# A minibinder against a WxL domain-containing protein from Lactiplantibacillus plantarum

The site on this Lactiplantibacillus plantarum WxL domain-containing protein posed a mixed chemical problem. Its strands and loops presented backbone groups in need of hydrogen-bond partners, along with hydrophobic side chains bordered by polar and charged ones. The starting design, a 70-residue minibinder, met this surface mainly by laying its third, C-terminal strand along the target backbone.

Target sequence: MTIPPLTIKSSSTAVNLSVSDLAALTSDSDAVNWLVKQAGVVATNPSNANDTMTYHASESGLVALFKGLADNQSTTVHIYATSASGLTSDKIALQVTKLAGTLSFGQLTTNMSFGDLKVPLTPQVYQPTNPLAISVTDTRATGAKWYLYVSATPLTSTTVSGRTLKGDLVYRDGSAQTVLTNQATLVQQGQKVAGTTDTVVTDDWSTTKGIGLSAQPGIYADTYQGTLSWTLSDTPDK

Starting binder: MRLSDKEIQKLEELGVFDYKQLAKESKKKYLKKIYKYKDENGNEVKLVAERRGDELEFEFIRYPTVDVKI

The predicted pose of the binder on its target:
């Protein structure tokens, strides 16, 4: 005489694991409970409706398994139940997909200006007069890297066709100074840190760090305009 | 970079692209597409979509203006 096994079913066989979901899983039992809840797994004893269930995964090391997944990669986890009365269910396969977080600009100042300058008598590097706010929002997994680049157009006269400012936008970082051109210049890189989503790149900008205008004597007094191009990337190939 | 489902939905709601069709085309051969749109704050954004190896990758580019009076 064969006692019927526990029945087991779920509302869904596919479950998405967000970055915040994974961060909250501190043990393999947390991972099992999370899966049971997310997939709506229910086991029942057809012979005893009051039998109580404990859920298990066939796979060990679930948290390590989930942490090791690539972004948008899926794995299959097999859930089963045991009951207080000593029965075991069949296994149910659940597909778990690790969602990538996102990497985006947060704040970005849309205009930079230098106020009313005087043509210099000696080479000068001027500071912008308005504060720049540039930030990166990163909800990806801890350790994911990002890179922030800038390039610039020439500064051209708004009043005289063909006139270009005799000077350059520069990026300074301590004693290092890089002339901005149409080629990308790395401004900053970062790495996703647990519990932090926003990095304000411009918080440590100063008279020795950030964007400046390197001006030479002999500039025609005029108004000039150009454009910065800010690129946020997850690779360093710029 | 790769886009999340939320980012894809947001970009489709802004009318930037049809992601399903873009992904389908990227599997056939190399492609590089450039989209210009305005974000929720009215800022001009350039989104570059490019097939890199077997994956579709994206870059966001922003264009602040620079004014100099001298």
């Amino acid at each position: 005489m064969t006692i019927p096994p526990l029945t087991i079913k779920s509302s869904s066989t596919a479950v998405n694991l967000s970055v915040s979901d994974l961060a909250a899983l501190t043990s393999d039992s947390d991972a099992v409970n999370w899966l049971v809840k997310q997939a709506g797994v229910v086991a029942t004893n057809p012979s005893n409706a009051n039998d109580t269930m404990t859920y298990h995964a066939s796979e060990s090391g679930l948290v390590a398994l989930f942490k090791g997944l690539a972004d948008n990669q899926s794995t299959t986890v097999h859930i089963y139940a045991t009951s207080a009365s000593g029965l075991t269910s069949d296994k149910i396969a659940l597909q778990v997909t690790k969602l990538a977080g996102t990497l985006s600009f947060g704040q970005l100042t849309t205009n930079m200006s230098f106020g009313d300058l005087k043509v210099p008598l000696t080479p000068q590097v001027y500071q912008p007069t308005n504060p720049l706010a540039i930030s990166v929002t990163d909800t990806r997994a801890t350790g994911a890297k990002w890179y922030l680049y800038v390039s610039a157009t020439p500064l051209t006269s708004t009043t005289v066709s063909g006139r270009t400012l005799k000077g350059d936008l520069v990026y300074r970082d301590g004693s290092a100074q890089t002339v901005l051109t149409n080629q990308a210049t790395l401004v900053q890189q970062g790495q996703k840190v647990a519990g932090t989503t926003d990095t304000v790149v411009t918080d440590d900008w100063s008279t020795t760090k950030g964007i400046g205008l390197s001006a030479q004597p002999g500039i025609y007094a005029d108004t000039y305009q150009g454009t910065l191009s800010w690129t946020l990337s997850d690779t360093p190939d710029k | 970079m790769r886009l999340s489902d939320k980012e894809i939905q947001k970009l489709e709601e802004l009318g930037v692209f049809d992601y399903k069709q873009l992904a389908k085309e990227s599997k056939k051969k190399y492609l590089k597409k450039i989209y210009k749109y305005k974000d929720e704050n009215g800022n001009e954004v350039k989104l570059v979509a490019e097939r890199r190896g077997d994956e579709l990758e994206f870059e966001f580019i922003r264009y602040p203006t620079v004014d100099v009076k001298i």

All structures and effects on binding were computed, and none was tested by experiment. Each mutant was compared with its parent, the best design at that point, and its substitutions were carried forward only where stated.

1. T65E with V66I was predicted to be strongly deleterious. In the parent, binder Thr65 hydrogen-bonded to target Asn111, while Val66 sat among target Met112, Leu155, Leu169 and Leu228. The mutant could not be placed reliably, so its contacts were unknown. An extra methyl group may have crowded that pocket, but its effect could not be separated from that of the new charge.

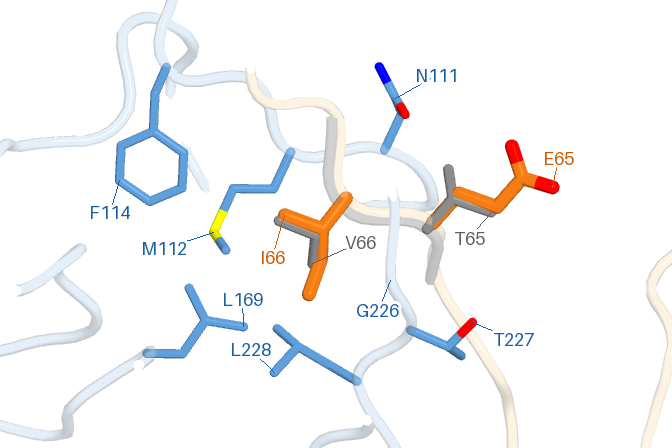
V66I and T65E near target Asn111, Met112 and Leu228, with old side chains in gray, new ones in orange and target residues in blue. Dashes in these pictures mark polar contacts in a single prediction; the text follows the consensus of the predictions, so the two can differ.

2. The D67N mutant was predicted to bind more weakly. The amide kept the hydrogen bond to target Gln225 and the backbone pairing with Met112, but target Asn111 lost its bonds to both this residue and binder Thr65. A carboxylate, accepting through either oxygen, probably supported this small network better.

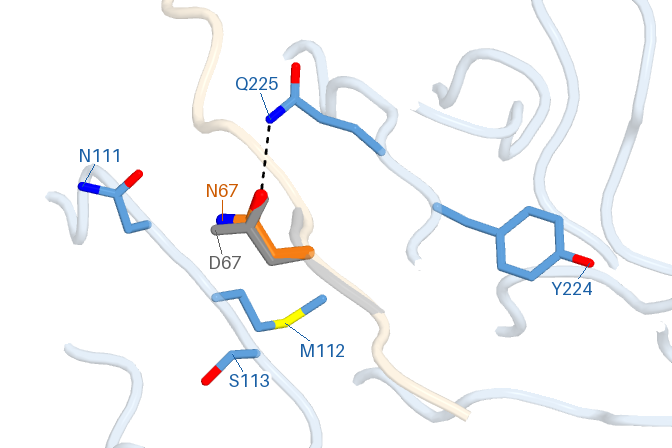
D67N beside target Asn111, Met112 and Gln225.

3. I70A made the design far less likely to bind, by the model. The terminal isoleucine had rested against target Leu117, Lys118, Val119, Ile219 and Tyr224, with its backbone bonded to Asp222. No dependable pose emerged for the mutant. Alanine would leave most of that surface uncovered, suggesting that the larger side chain anchored the strand's end.

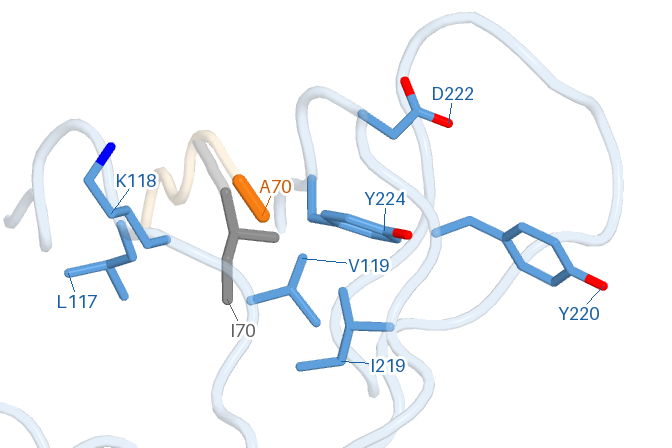
I70A among target Leu117, Val119, Ile219 and Tyr224.

4. K69M was computed to be highly unfavorable. Binder Lys69 had lain against target Thr223 and formed a salt bridge with Asp116. Methionine offers similar length without the charge, so loss of the ion pair was a plausible cause, although the mutant's placement was too uncertain to confirm it.

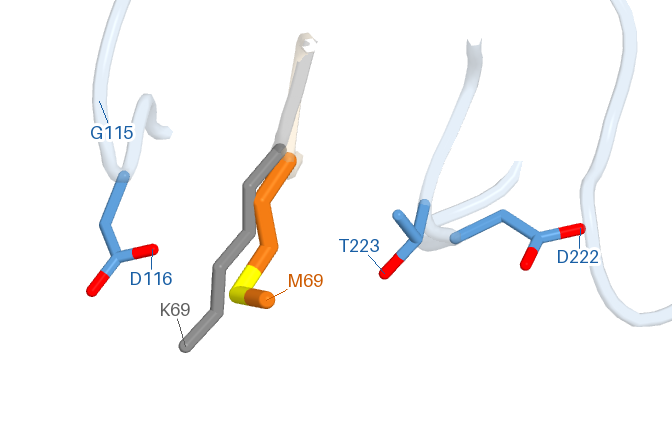
K69M next to target Asp116 and Thr223.

5. S4G with P64Q was predicted to bind much more tightly, and this mutant became the parent. Binder residue 4 only grazed the target before and after. Gln64 retained the proline's contacts with target Thr110, Leu228 and Trp230, reached Met112, and added hydrogen bonds to Trp230 and the Thr109 backbone. Elsewhere, binder Glu59 gained a hydrogen bond to target Ser233. Glutamine suits a strand better than proline and brings a polar tip, making it the likelier contributor, but neither substitution was tried alone.

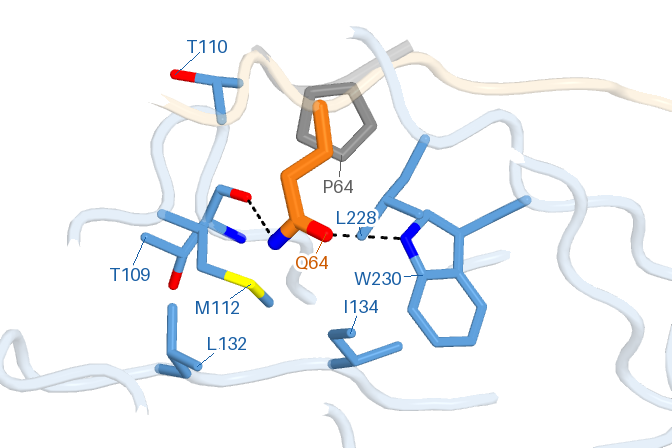
P64Q with target Thr109, Thr110, Met112, Leu228 and Trp230.

6. The combination of M1E and E59D was predicted to bind worse. Binder Met1 had contacted target Leu103, Leu232 and Asp234, whereas Glu1 left that patch and lay near the like charge of target Asp71. The shorter Asp59 kept its hydrogen bond to target Ser233 but lost the salt bridge to Lys238. Either change could have accounted for the decline.

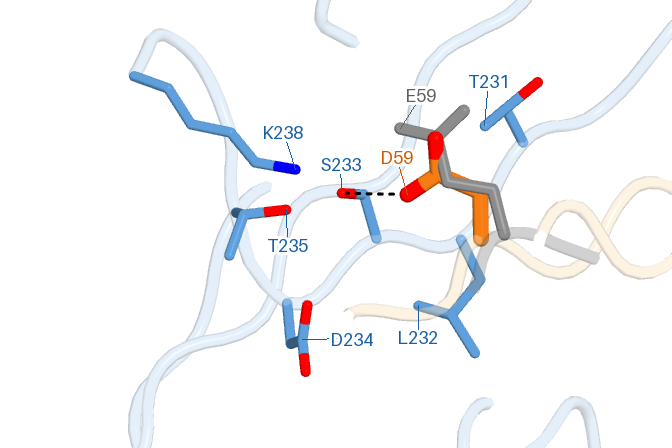
E59D near target Thr231, Ser233 and Lys238.

7. K6R with F60Y was predicted to be neutral. Binder residue 6, in the first helix, went from no persistent contact to brushing target Leu99. Tyr60 preserved the phenylalanine's contact with target Phe105 and its backbone bond to Leu232, so the ring apparently served equally well with a hydroxyl. Some peripheral contacts disappeared without evident cost.

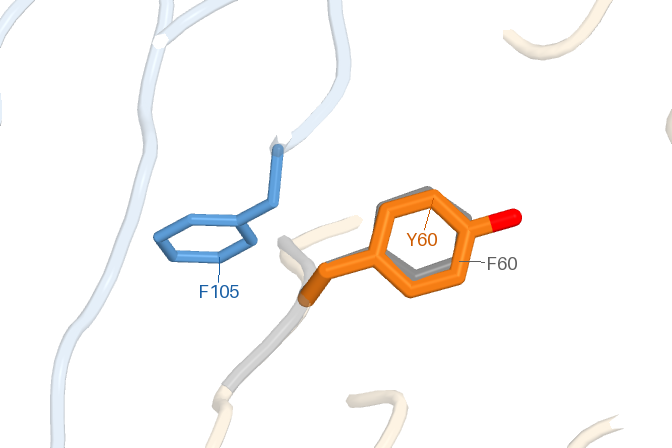
F60Y against target Phe105.

8. E7H was computed to be unfavorable. The histidine made fuller contact with target Thr102 than the glutamate had, but binder Glu59 lost its contact and hydrogen bond with target Ser233. Added contact from the helix thus brought no net benefit, and the loss elsewhere offered only a tentative explanation.

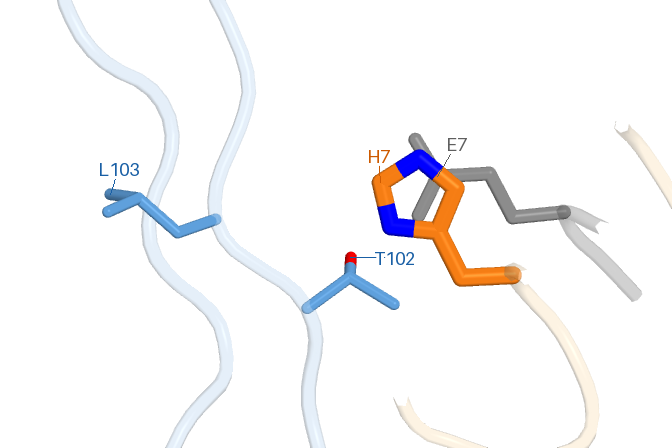
E7H beside target Thr102 and Leu103.

9. Together, M1R and R62Y were predicted to be deleterious. Tyr62 reproduced the arginine's contacts with target Phe105 and Leu108 and its backbone bond to Trp230. Arg1 exchanged the methionine's packing for a hydrogen bond to the backbone of target Leu103, and binder Glu59 again lost its bond to Ser233. The contacts pointed toward position 1, without isolating it.

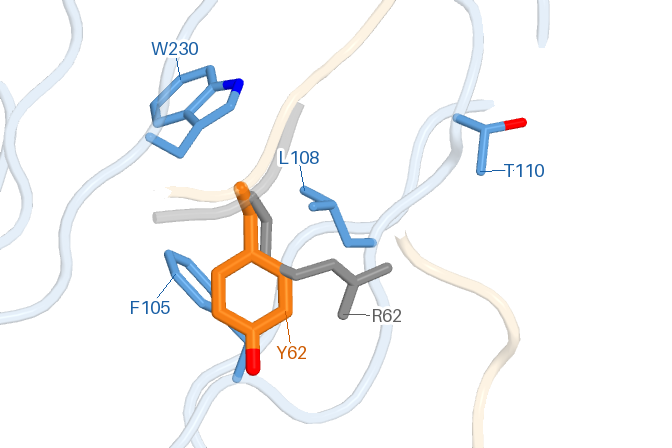
R62Y with target Phe105, Leu108 and Trp230.

10. The V68R mutant was predicted to bind far worse. Binder Val68 had occupied a hydrophobic pocket lined by target Phe114, Leu155, Leu165 and Leu213. The mutant had no trustworthy bound arrangement, presumably because a long, charged side chain found neither room nor a counter-charge there.

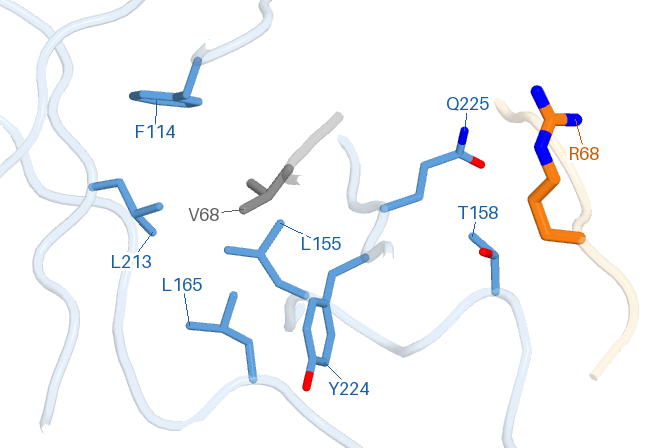
V68R laid onto the parent's pose, among target Phe114, Leu155, Leu165 and Leu213.

11. M1K with G4Y left the design less likely to bind, by the model. Tyr4 settled against target Thr102 and Leu103, and binder Arg2 gained a salt bridge to target Asp234. Lys1, however, gave up the methionine's contacts and merely skimmed target Asp71, while binder Glu59 lost its bond to Ser233. Acidic and basic replacements of Met1 had now fared poorly alike, consistent with a hydrophobic preference, though each came with a second substitution.

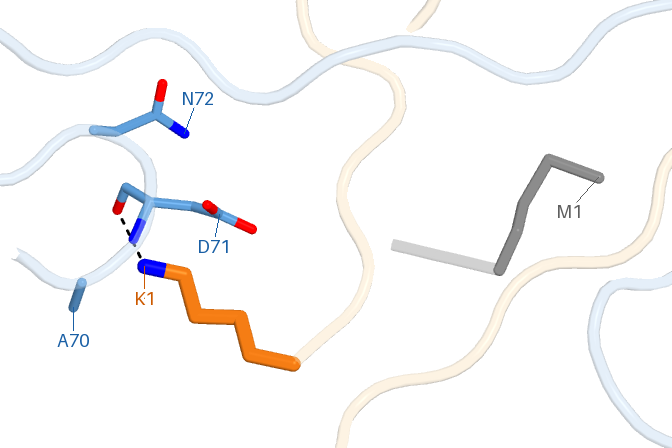
M1K near target Ala70, Asp71 and Asn72, with the parent laid onto the mutant's pose.

12. I61F left predicted binding essentially unchanged. The isoleucine had spanned target Ser229 and Thr231, whereas the ring touched only Thr231. The backbone of binder Phe60 gained a hydrogen bond to that threonine while Met1 lost some of its contacts, and these shifts may have offset each other.

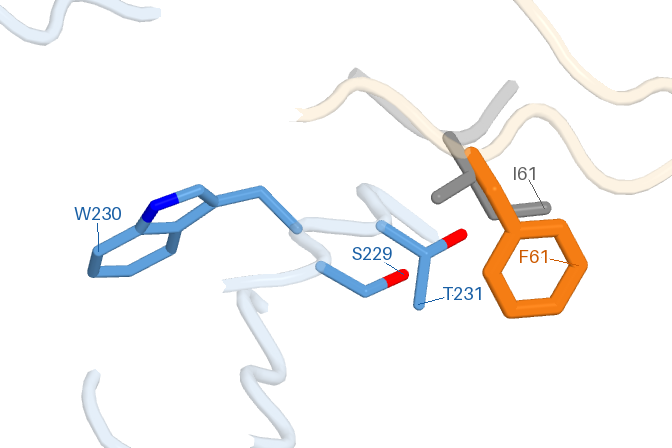
I61F over target Ser229, Trp230 and Thr231.

13. The paired substitutions R2K and R52K were computed to be neutral. Binder Arg2 had made glancing contact with target Asp234, and Arg52, on the second strand, had hydrogen-bonded to target Thr235. Neither lysine engaged the target consistently, implying that these outlying interactions contributed little.

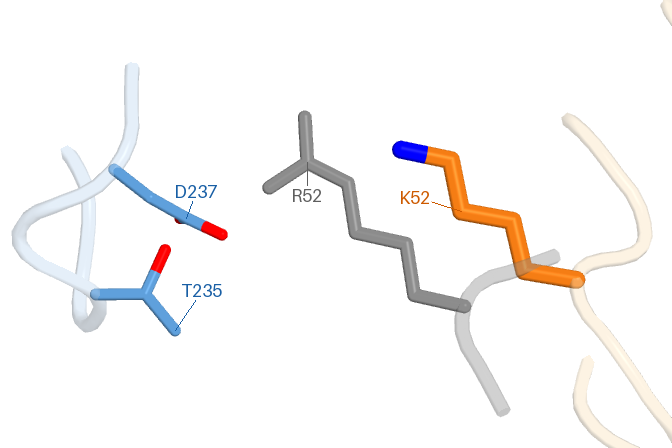
R52K near target Thr235 and Asp237.

14. T65E alone was predicted to bind about as well as the parent. Glu65 maintained the backbone bonds to target Thr110 and Met112, and traded the threonine's contacts with Asn111 and Gln225 for a hydrogen bond to Thr227. This tolerance cast suspicion on V66I in the first mutant, although the parent had changed in between.

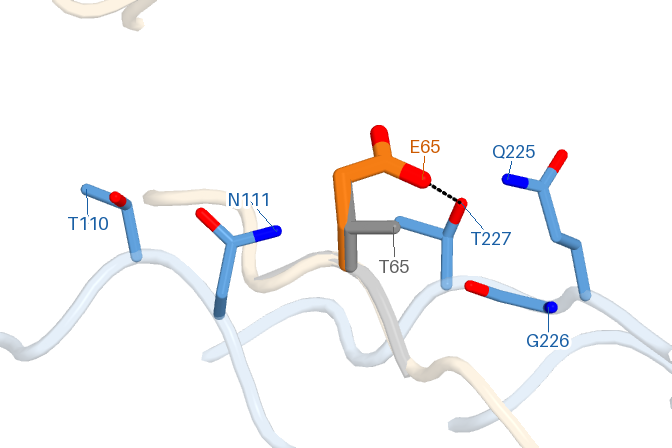
T65E with target Thr110, Asn111, Gln225 and Thr227.

15. E57R was predicted to be beneficial and was carried into the new parent. Binder Glu57, early in the third strand, had sat close to the carboxylate of target Asp234. Arginine formed a salt bridge with that same residue. With no other contact changing, the gain most likely came from turning repulsion into attraction.

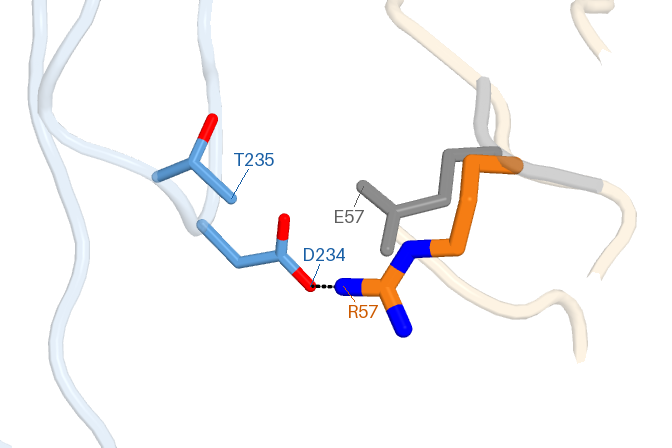
E57R beside target Asp234 and Thr235.

16. I61M was computed to be strongly unfavorable. Methionine touched target Thr231 just as isoleucine had, so the local contacts did not explain the result. Farther away, binder Arg57 exchanged its salt bridge to target Asp234 for a hydrogen bond to Thr235, Glu59 lost its bridge to target Lys238, and Met1 left target Leu232. This end of the interface may have shifted. Since phenylalanine was tolerated in the previous parent, neither added bulk nor lost beta-branching seemed a sufficient cause.

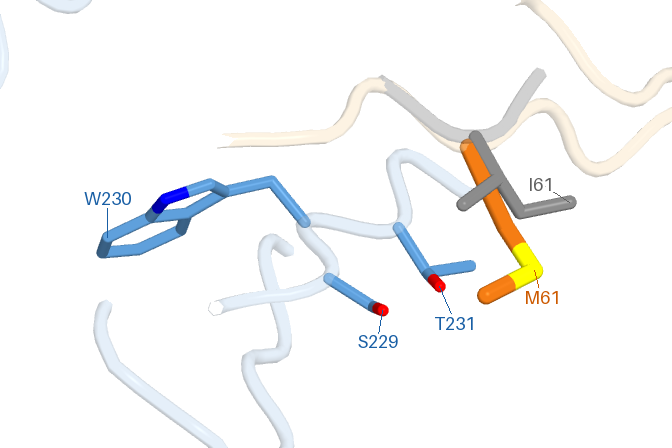
I61M over target Ser229, Trp230 and Thr231.

17. I61M combined with V68S was predicted to bind much more weakly. In the parent, Ile61 lay on target Thr231 and Val68 filled the pocket around target Phe114, but the mutant could not be positioned with confidence. A small, polar serine would be expected to suit that pocket poorly. However, I61M had been highly unfavorable alone, so the serine's share remained unknown.

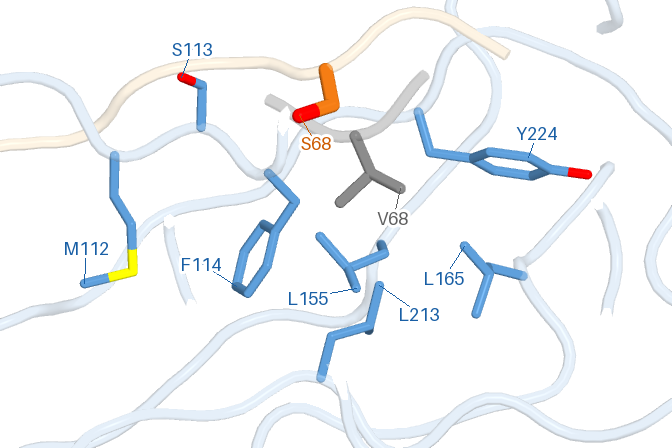
V68S laid onto the parent's pose, among target Phe114, Leu155, Leu165 and Leu213.

The best design was mutant 15, carrying S4G, E57R and P64Q. It was predicted to bind far better than the starting design, and its interface was modeled with confidence.

Final binder: MRLGDKEIQKLEELGVFDYKQLAKESKKKYLKKIYKYKDENGNEVKLVAERRGDELRFEFIRYQTVDVKI

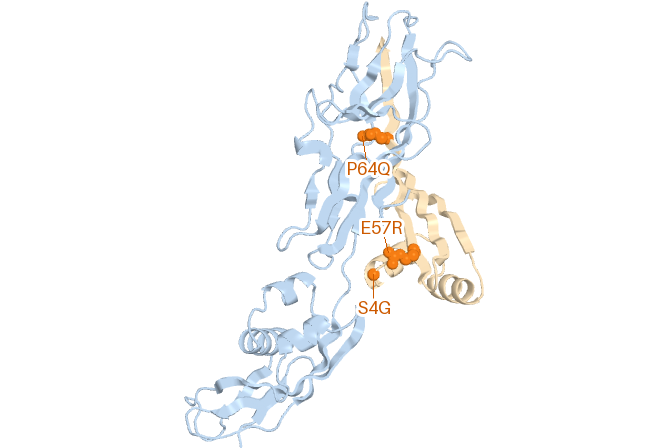
The whole final complex, with the target in pale blue, the binder in pale orange and the side chains that differ from the start as orange spheres.

For this target, the predictions favored a long strand paired with the target backbone and anchored by aliphatic side chains at binder positions 66, 68 and 70, here valine, valine and isoleucine. Between them they favored Asp67 facing target Asn111 and Gln225, and Lys69 facing target Asp116. Gln64, introduced together with Gly4, combined packing with hydrogen bonding near target Trp230. Earlier in the strand, the preferred charges were complementary, with Arg57 against target Asp234 and Glu59 against target Lys238. Either phenylalanine or tyrosine served at binder position 60, and positions 2, 6, 52 and 65 tolerated the replacements tried, provided Val66 was kept.

The predictions argued against arginine at binder position 68, truncation at 70, removal of the charge at 67 or 69, methionine at 61 and histidine at 7. Less certainly, because the substitutions came in pairs, they also disfavored enlarging Val66, shortening Glu59, placing serine at 68 and replacing Met1 with a charged residue.